Client: My target is 8-oxo-dGTP diphosphatase from Synergistota: MSERKKVTAAVIFKNGKVLVAQRSPESSLPNKWEFPGGKMEENETPEDCLKREIQEELNIDIKVKEYLCSSFFDYNHISIELMAYTCEWQSGKLKNNEHQALSWLNPEELRGLDMAPADWPIVEFILKS

My starting design is a 63-residue minibinder: QKTIIEKLQAAANQIFEAMWEYLQELSKKNGNKYGFFSEKDAEVFEKMAKIYQYIMRILDKLQ

Co-folded model of the target and the binder:
Amino acid sequence: MSERKKVTAAVIFKNGKVLVAQRSPESSLPNKWEFPGGKMEENETPEDCLKREIQEELNIDIKVKEYLCSSFFDYNHISIELMAYTCEWQSGKLKNNEHQALSWLNPEELRGLDMAPADWPIVEFILKS
Amino acid sequence: QKTIIEKLQAAANQIFEAMWEYLQELSKKNGNKYGFFSEKDAEVFEKMAKIYQYIMRILDKLQ
Repeated sequence: MSERKKVTAAVIFKNGKVLVAQRSPESSLPNKWEFPGGKMEENETPEDCLKREIQEELNIDIKVKEYLCSSFFDYNHISIELMAYTCEWQSGKLKNNEHQALSWLNPEELRGLDMAPADWPIVEFILKS
Repeated sequence: QKTIIEKLQAAANQIFEAMWEYLQELSKKNGNKYGFFSEKDAEVFEKMAKIYQYIMRILDKLQ
């Protein structure tokens, strides 16, 4: 039986910049930056998960484009696959419903953020690919 | 001739390259999966990232 938790991350591009979100001070990785997304529910595809989570967190509709990579975090009794997809903003008015802050950055600026551990491989993949 | 800024930028670039290579090495050891499979590995990576970020902060102040 697999215990690996499936989590999604949206790499949302707009005008050549990518959206990142800062976790709240009360969260389990306080103040760390991440790509928005969330845990997959039972019988949910990664695409449906991304659309649902992004609508809940940011009030926008996205088009899920390509699978980018997976980042694995697998120690201390935690087992996660963070599945990253490139996405485009389709419609809606951006509203921060969950995070401490949002930021649009040029991709090369991502390496200056204090990223959550599981999100760092995604950053590296974006910059090297 | 290299300036202080050029030397610091080169050092930052080398740290960033090392971070990527470290992820590649970890991936090869772990069935070609990118990520962190021990606390030590995550800590080493995060320390490299902090060094990179401190160099970039110095560069920001010099420019």

Where does it sit?

Consultant: The binder's first two helices lie against target residues R111 to K128, around W120. Its connecting loop pairs, backbone to backbone, with the target strand carrying F72 and D74. All structures and binding outcomes here are computed predictions, not experimental measurements.

Client: What does Y to T at position 34 do, in the binder's loop?

Consultant: Predicted affinity is about the same, so the starting design remains the reference, the best so far. Like tyrosine, threonine forms a backbone hydrogen bond with target F72 and touches F125, suggesting that the ring is dispensable here.

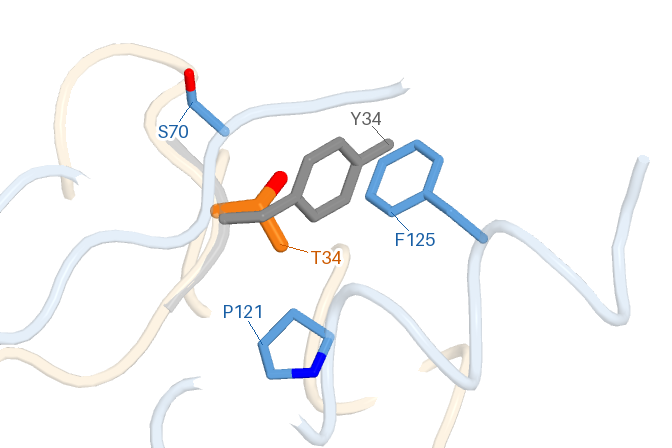
Y to T at position 34 near target S70, P121 and F125, with the old side chain gray, the new one orange and target residues blue. The close-ups each come from a single predicted structure, whose polar contacts are dashed; only those that persist from model to model count as bonds in the text.

Client: And F to A at position 45 with K to R at position 50, in the second helix?

Consultant: This candidate is a poorer predicted binder. Binder F45 rests against target W120 and E124, whereas alanine makes no lasting contact. Arginine, like lysine, leaves a positive charge near target K32. Lost packing is the likelier cause, though the swaps are not separated.

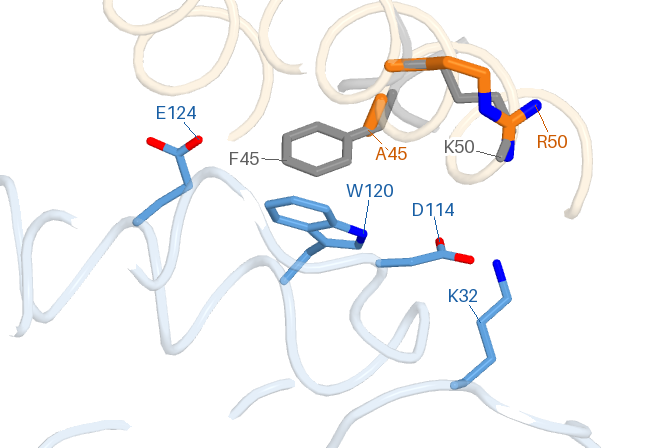
F to A at position 45 and K to R at position 50, with target K32, W120 and E124.

Client: What about W to V at position 20, in the first helix, with F to M at position 37, in the loop?

Consultant: It is much less likely to bind, by the model. In the reference, binder W20 covers target E124 and K128, and binder F37 meets target F72 and D74. Both rings go, and the candidate has no reliable placement, so I cannot apportion the blame.

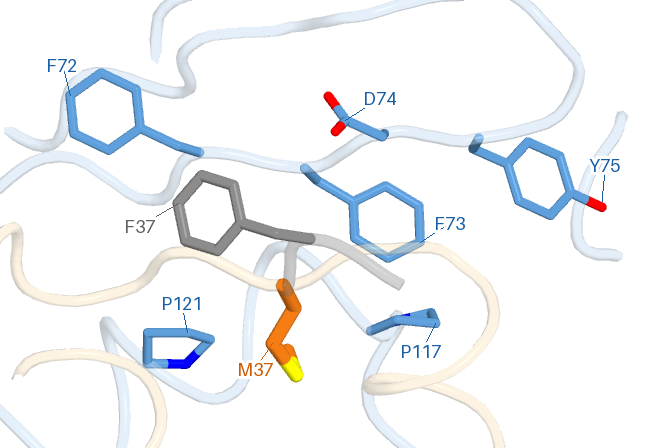
F to M at position 37, with target F72, F73 and D74.

Client: Y to S at position 34 with E to W at position 46?

Consultant: Predicted affinity is far lower, and the binding geometry is uncertain. Binder E46, in the second helix, forms a salt bridge with target K32 that bulky, neutral tryptophan cannot make. That may matter, but serine could also weaken the loop's contact with target F125.

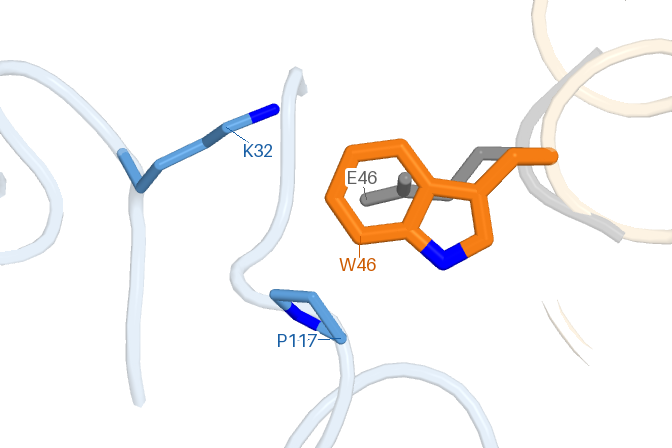
E to W at position 46, overlaid on the reference pose beside target K32 and P117.

Client: How about M to V at position 19 and Q to R at position 53?

Consultant: The pair makes a poorer predicted binder. Binder M19 lies against target W120, while the shorter valine touches E124 instead. Arginine gains a salt bridge with target D114 but loses glutamine's hydrogen bond to the target L113 backbone. The new charge pair apparently fails to cover the losses.

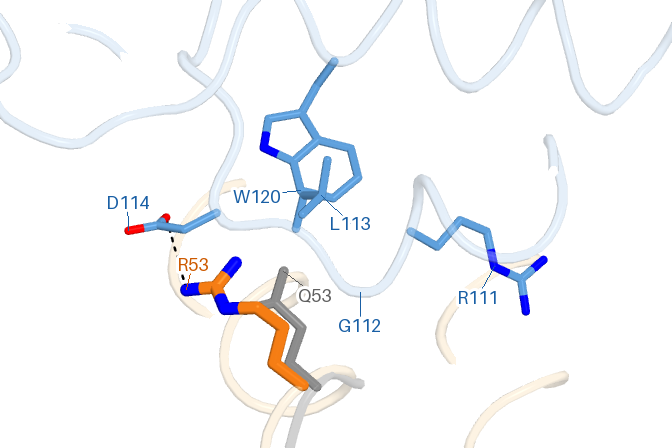
Q to R at position 53, with target G112, L113 and D114.

Client: F to Y at position 37 plus Y to V at position 52?

Consultant: Predicted affinity is lower. Binder position 37 still meets target F72 and D74, and position 52 still meets target R111. Packing is even added at target G112 and L113, so the contacts do not explain this result.

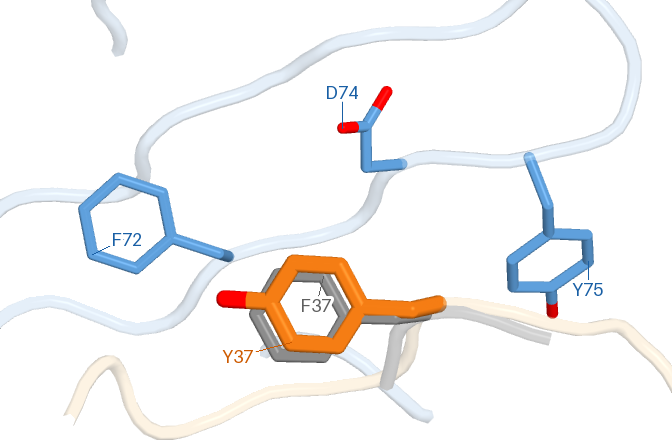
F to Y at position 37, with target F72, D74 and Y75.

Client: What does Q to S at position 53 do alone?

Consultant: By the model, this candidate is less likely to bind. Glutamine reaches from the second helix to target G112 and hydrogen-bonds to the L113 backbone; serine only grazes target L113 and D114. It is probably too short to make that bond.

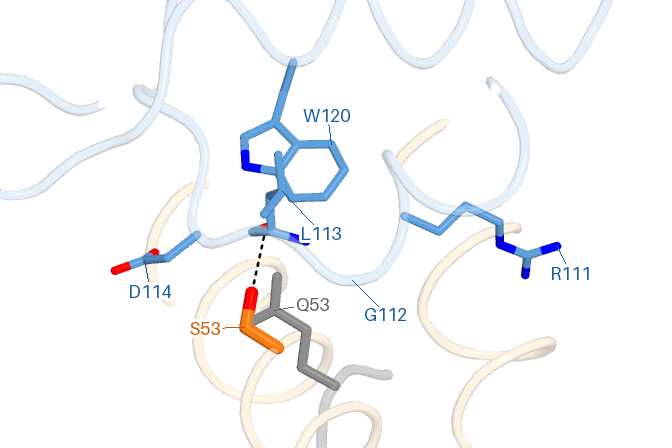
Q to S at position 53, with target G112, L113 and D114.

Client: And K to R at position 33 with A to L at position 42?

Consultant: That is a much poorer predicted binder, with no dependable pose. In the reference, binder K33 touches target F72 near the similarly charged R4, and binder A42 sits against target Y75. Arginine keeps the charge, and leucine may crowd a snug spot, but neither effect is isolated.

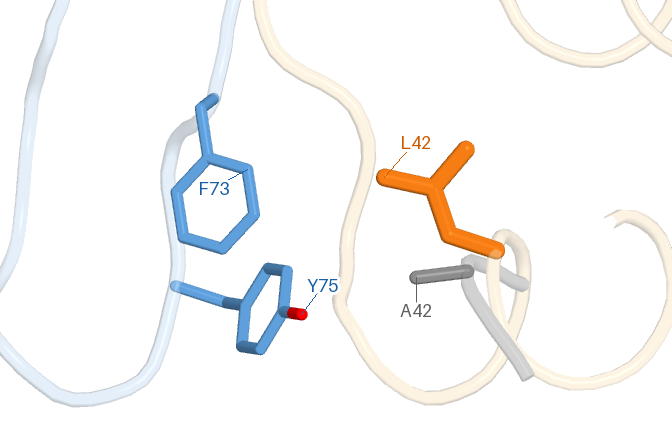
A to L at position 42, overlaid on the reference pose beside target F73 and Y75.

Client: Y to R at position 34 and A to E at position 42?

Consultant: Predicted affinity is far lower, and the model cannot place the binder with confidence. The original residues lie against target F125 and Y75, respectively. Burying charges against those rings would plausibly cost favorable interactions with water.

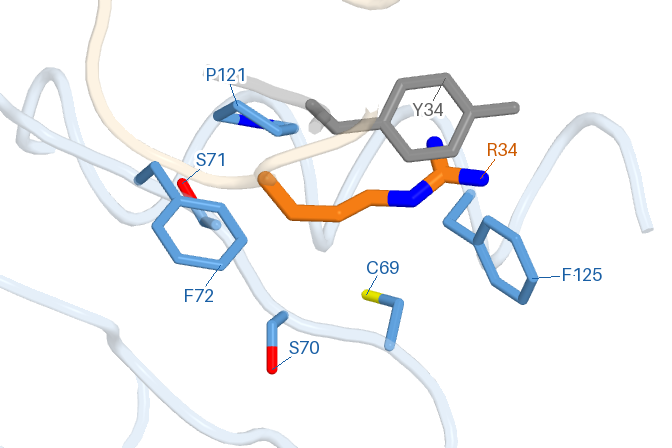
Y to R at position 34, overlaid on the reference pose near target F72, P121 and F125.

Client: What about A to N at position 49 with M to L at position 56, both in the second helix?

Consultant: This candidate is more likely to bind, by the model, and becomes the reference. Asparagine keeps alanine's contact with target W120 and adds a hydrogen bond to D114. Leucine settles against target G112, where methionine has no stable contact. Either swap could supply the gain.

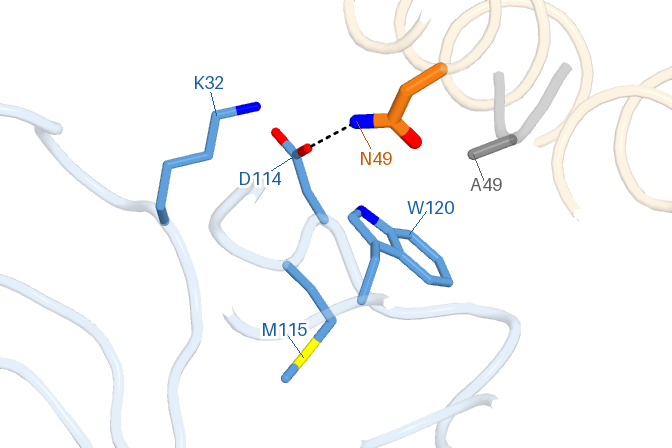
A to N at position 49, with target D114, M115 and W120.

Client: From there, N to D at position 49 and Y to K at position 52?

Consultant: Predicted affinity is lower. Aspartate replaces the hydrogen bond to target D114 with an encounter between negative charges, and binder E46 loses its salt bridge to target K32. Lysine preserves tyrosine's hydrogen bond to the target R111 backbone, so I suspect the aspartate more.

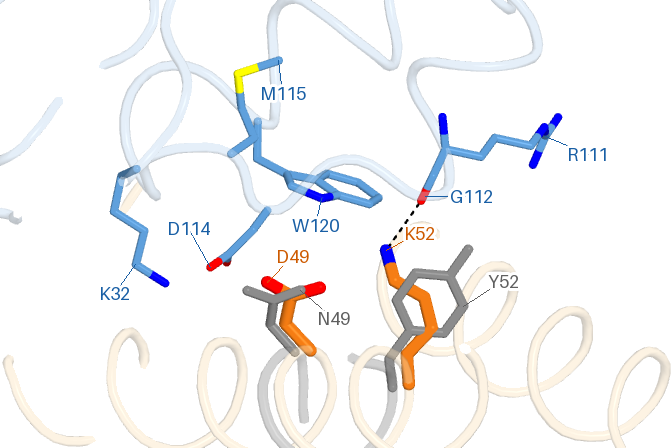
N to D at position 49 and Y to K at position 52, with target K32, R111 and D114.

Client: F to H at position 37 with E to Q at position 39?

Consultant: The result is a poorer predicted binder. Histidine trades packing against target F72 for a hydrogen bond to D74. Glutamine stays on target Y75 but loses glutamate's bond to the N76 backbone. Either loss could outweigh the new bond.

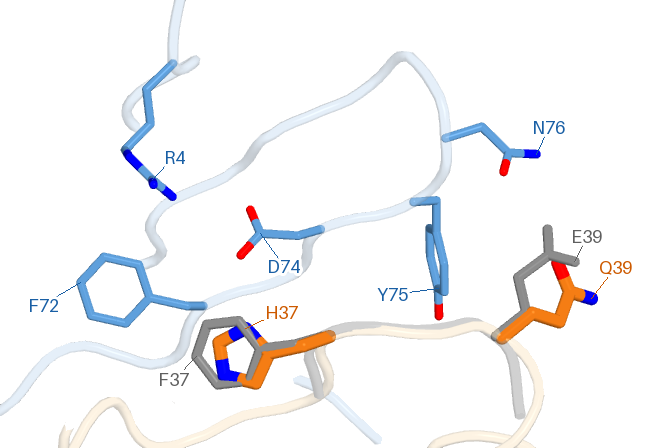
F to H at position 37 and E to Q at position 39, with target F72, D74, Y75 and N76.

Client: What about Y to F at position 34 and F to Y at position 45?

Consultant: It is less likely to bind, by the model. Binder F34 keeps the backbone pairing, and binder Y45 adds a hydrogen bond to target E124. However, the pose shifts, and binder F16 and M19 both leave target W120, which may cost more than the bond returns.

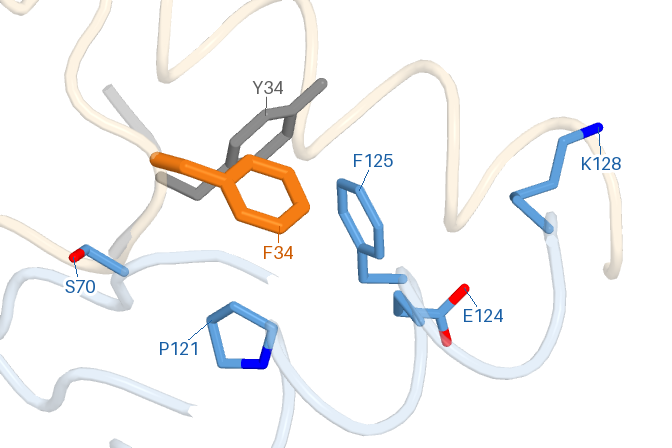
Y to F at position 34, with target P121, E124 and F125.

Client: And F to Q at position 36 alone, in the loop?

Consultant: Predicted affinity is much lower. Binder F36 makes backbone hydrogen bonds with target F72 and D74 while nestling against F73, P117 and P121. Glutamine merely touches target F72, and binder F37 takes over the pairing. The ring seems to hold the loop in register by filling that hydrophobic patch.

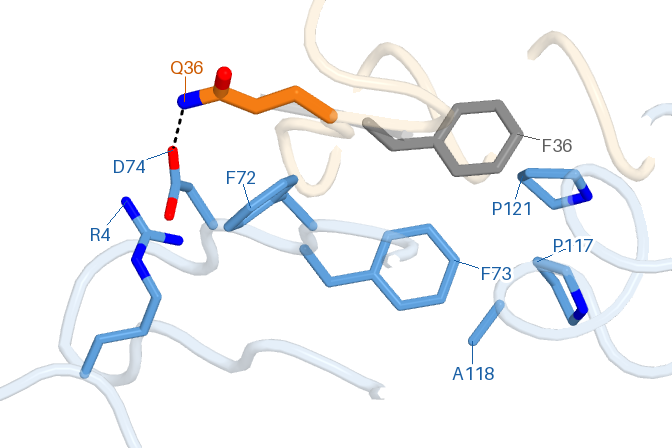
F to Q at position 36, with target F72, F73, D74, P117 and P121.

Client: How does W to M at position 20 fare?

Consultant: It gives a better predicted binder and is carried forward as the reference. Tryptophan at this stage touches target E124 and L127; methionine touches W120 and E124. Its flexible, nonpolar chain may fit against the target's ring more easily. Binder Y34 also gains a hydrogen bond to target K128.

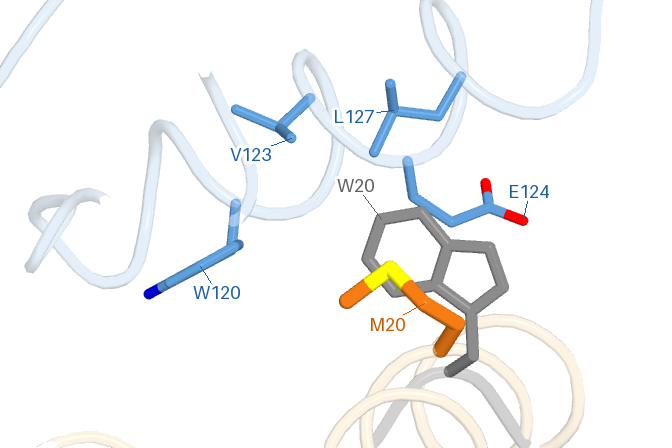
W to M at position 20, with target W120, E124 and L127.

Client: L to I at position 23 and S to R at position 27, in the first helix?

Consultant: Predicted affinity is higher, so both swaps enter the reference. Isoleucine keeps leucine's contacts with target W120, P121 and E124, and neither residue at position 27 steadily touches the target. Elsewhere, binder F36 gains target P121 and binder A42 gains target F73. Subtle reseating is possible, but the swapped residues' contacts offer no explanation.

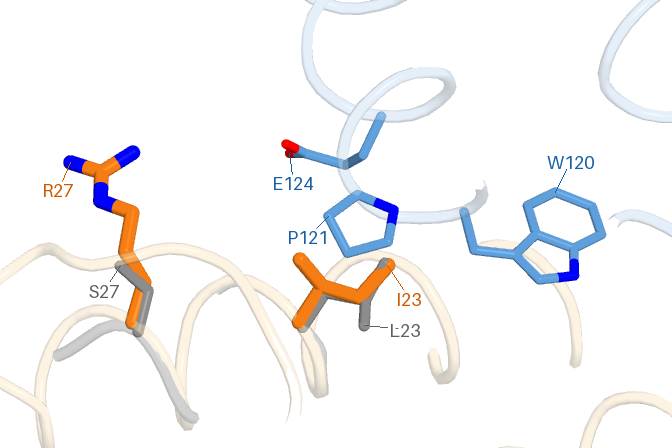
L to I at position 23 and S to R at position 27, with target W120, P121 and E124.

Client: F to P at position 16 with M to E at position 19?

Consultant: This candidate is far less likely to bind, by the model. Binder F16 spans target R111, W120 and L127; proline retains only R111 and may distort the helix. Glutamate gives up methionine's contact with target W120, forming a salt bridge with R111 but approaching negative E124. Binder M20 and I23 also leave target W120, suggesting that the hydrophobic cluster comes apart.

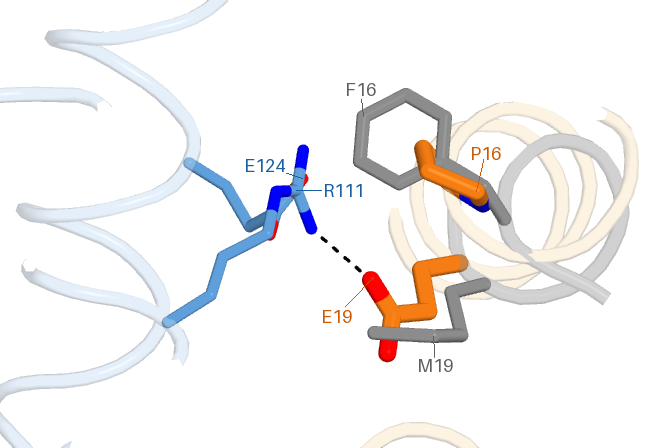
F to P at position 16 and M to E at position 19 near target R111 and E124, with the old binder overlaid on the new pose.

Client: N to Y at position 13 and F to E at position 36?

Consultant: That is a much poorer predicted binder, without a trustworthy placement. In the reference, binder N13 hydrogen-bonds to target R111. Replacing it may contribute, but the earlier glutamine result suggests that losing the ring at position 36 could suffice.

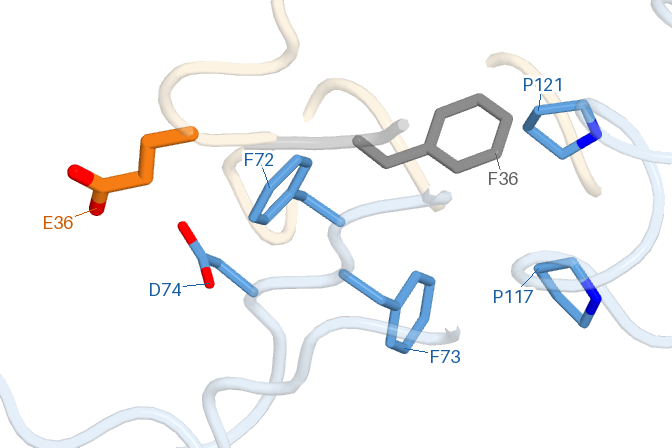
F to E at position 36, overlaid on the reference pose near target F73, P117 and P121.

Client: What about F to Y at position 37 with E to F at position 39?

Consultant: Predicted affinity is lower. Tyrosine keeps target F72 and adds D74, while phenylalanine stays on target Y75 but loses the hydrogen bond to the N76 backbone. That loss may matter, although both candidates containing binder Y37 fall behind.

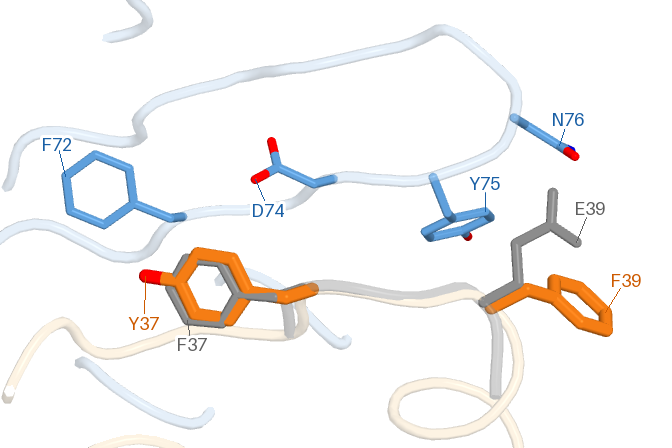
F to Y at position 37 and E to F at position 39, with target F72, D74, Y75 and N76.

Client: Which design is best overall?

Consultant: The current reference, a far better predicted binder than the start: QKTIIEKLQAAANQIFEAMMEYIQELRKKNGNKYGFFSEKDAEVFEKMNKIYQYILRILDKLQ

It carries W to M at position 20, L to I at position 23, S to R at position 27, A to N at position 49 and M to L at position 56.

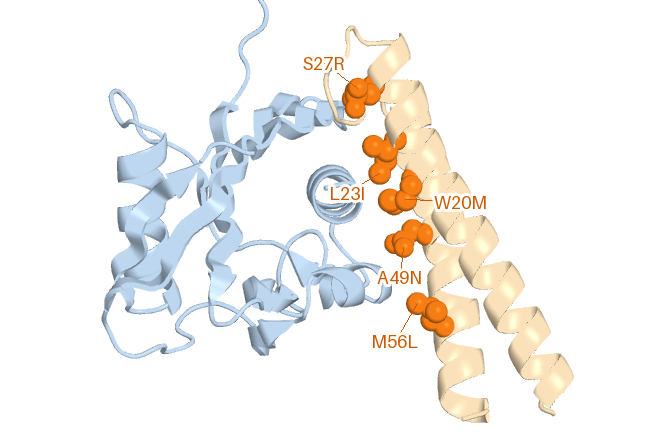
The final complex, with the target pale blue, the binder pale orange and side chains that differ from the start as orange spheres.

Client: So what does this target want from a binder?

Consultant: The predictions favor nonpolar side chains around target W120, supplied by binder F16, M19, M20, I23 and F45. They also favor a loop paired with the target strand, anchored by phenylalanine at position 36, with another at position 37. Position 34 tolerates threonine in the starting design.

Along the binder's second helix, they favor small A42, nonpolar L56 against target G112, and well-matched polar groups: N49 for target D114, Q53 for the target L113 backbone, E39 for the target N76 backbone and E46 for target K32. Many of these preferences rest on paired swaps, so they are tentative.

They disfavor uncovering target W120, making position 36 polar or shortening position 53 to serine, and probably also an acid at position 49, bulk or charge at position 42 and proline in the first helix. A new hydrogen bond or salt bridge does not appear to repay lost hydrophobic packing.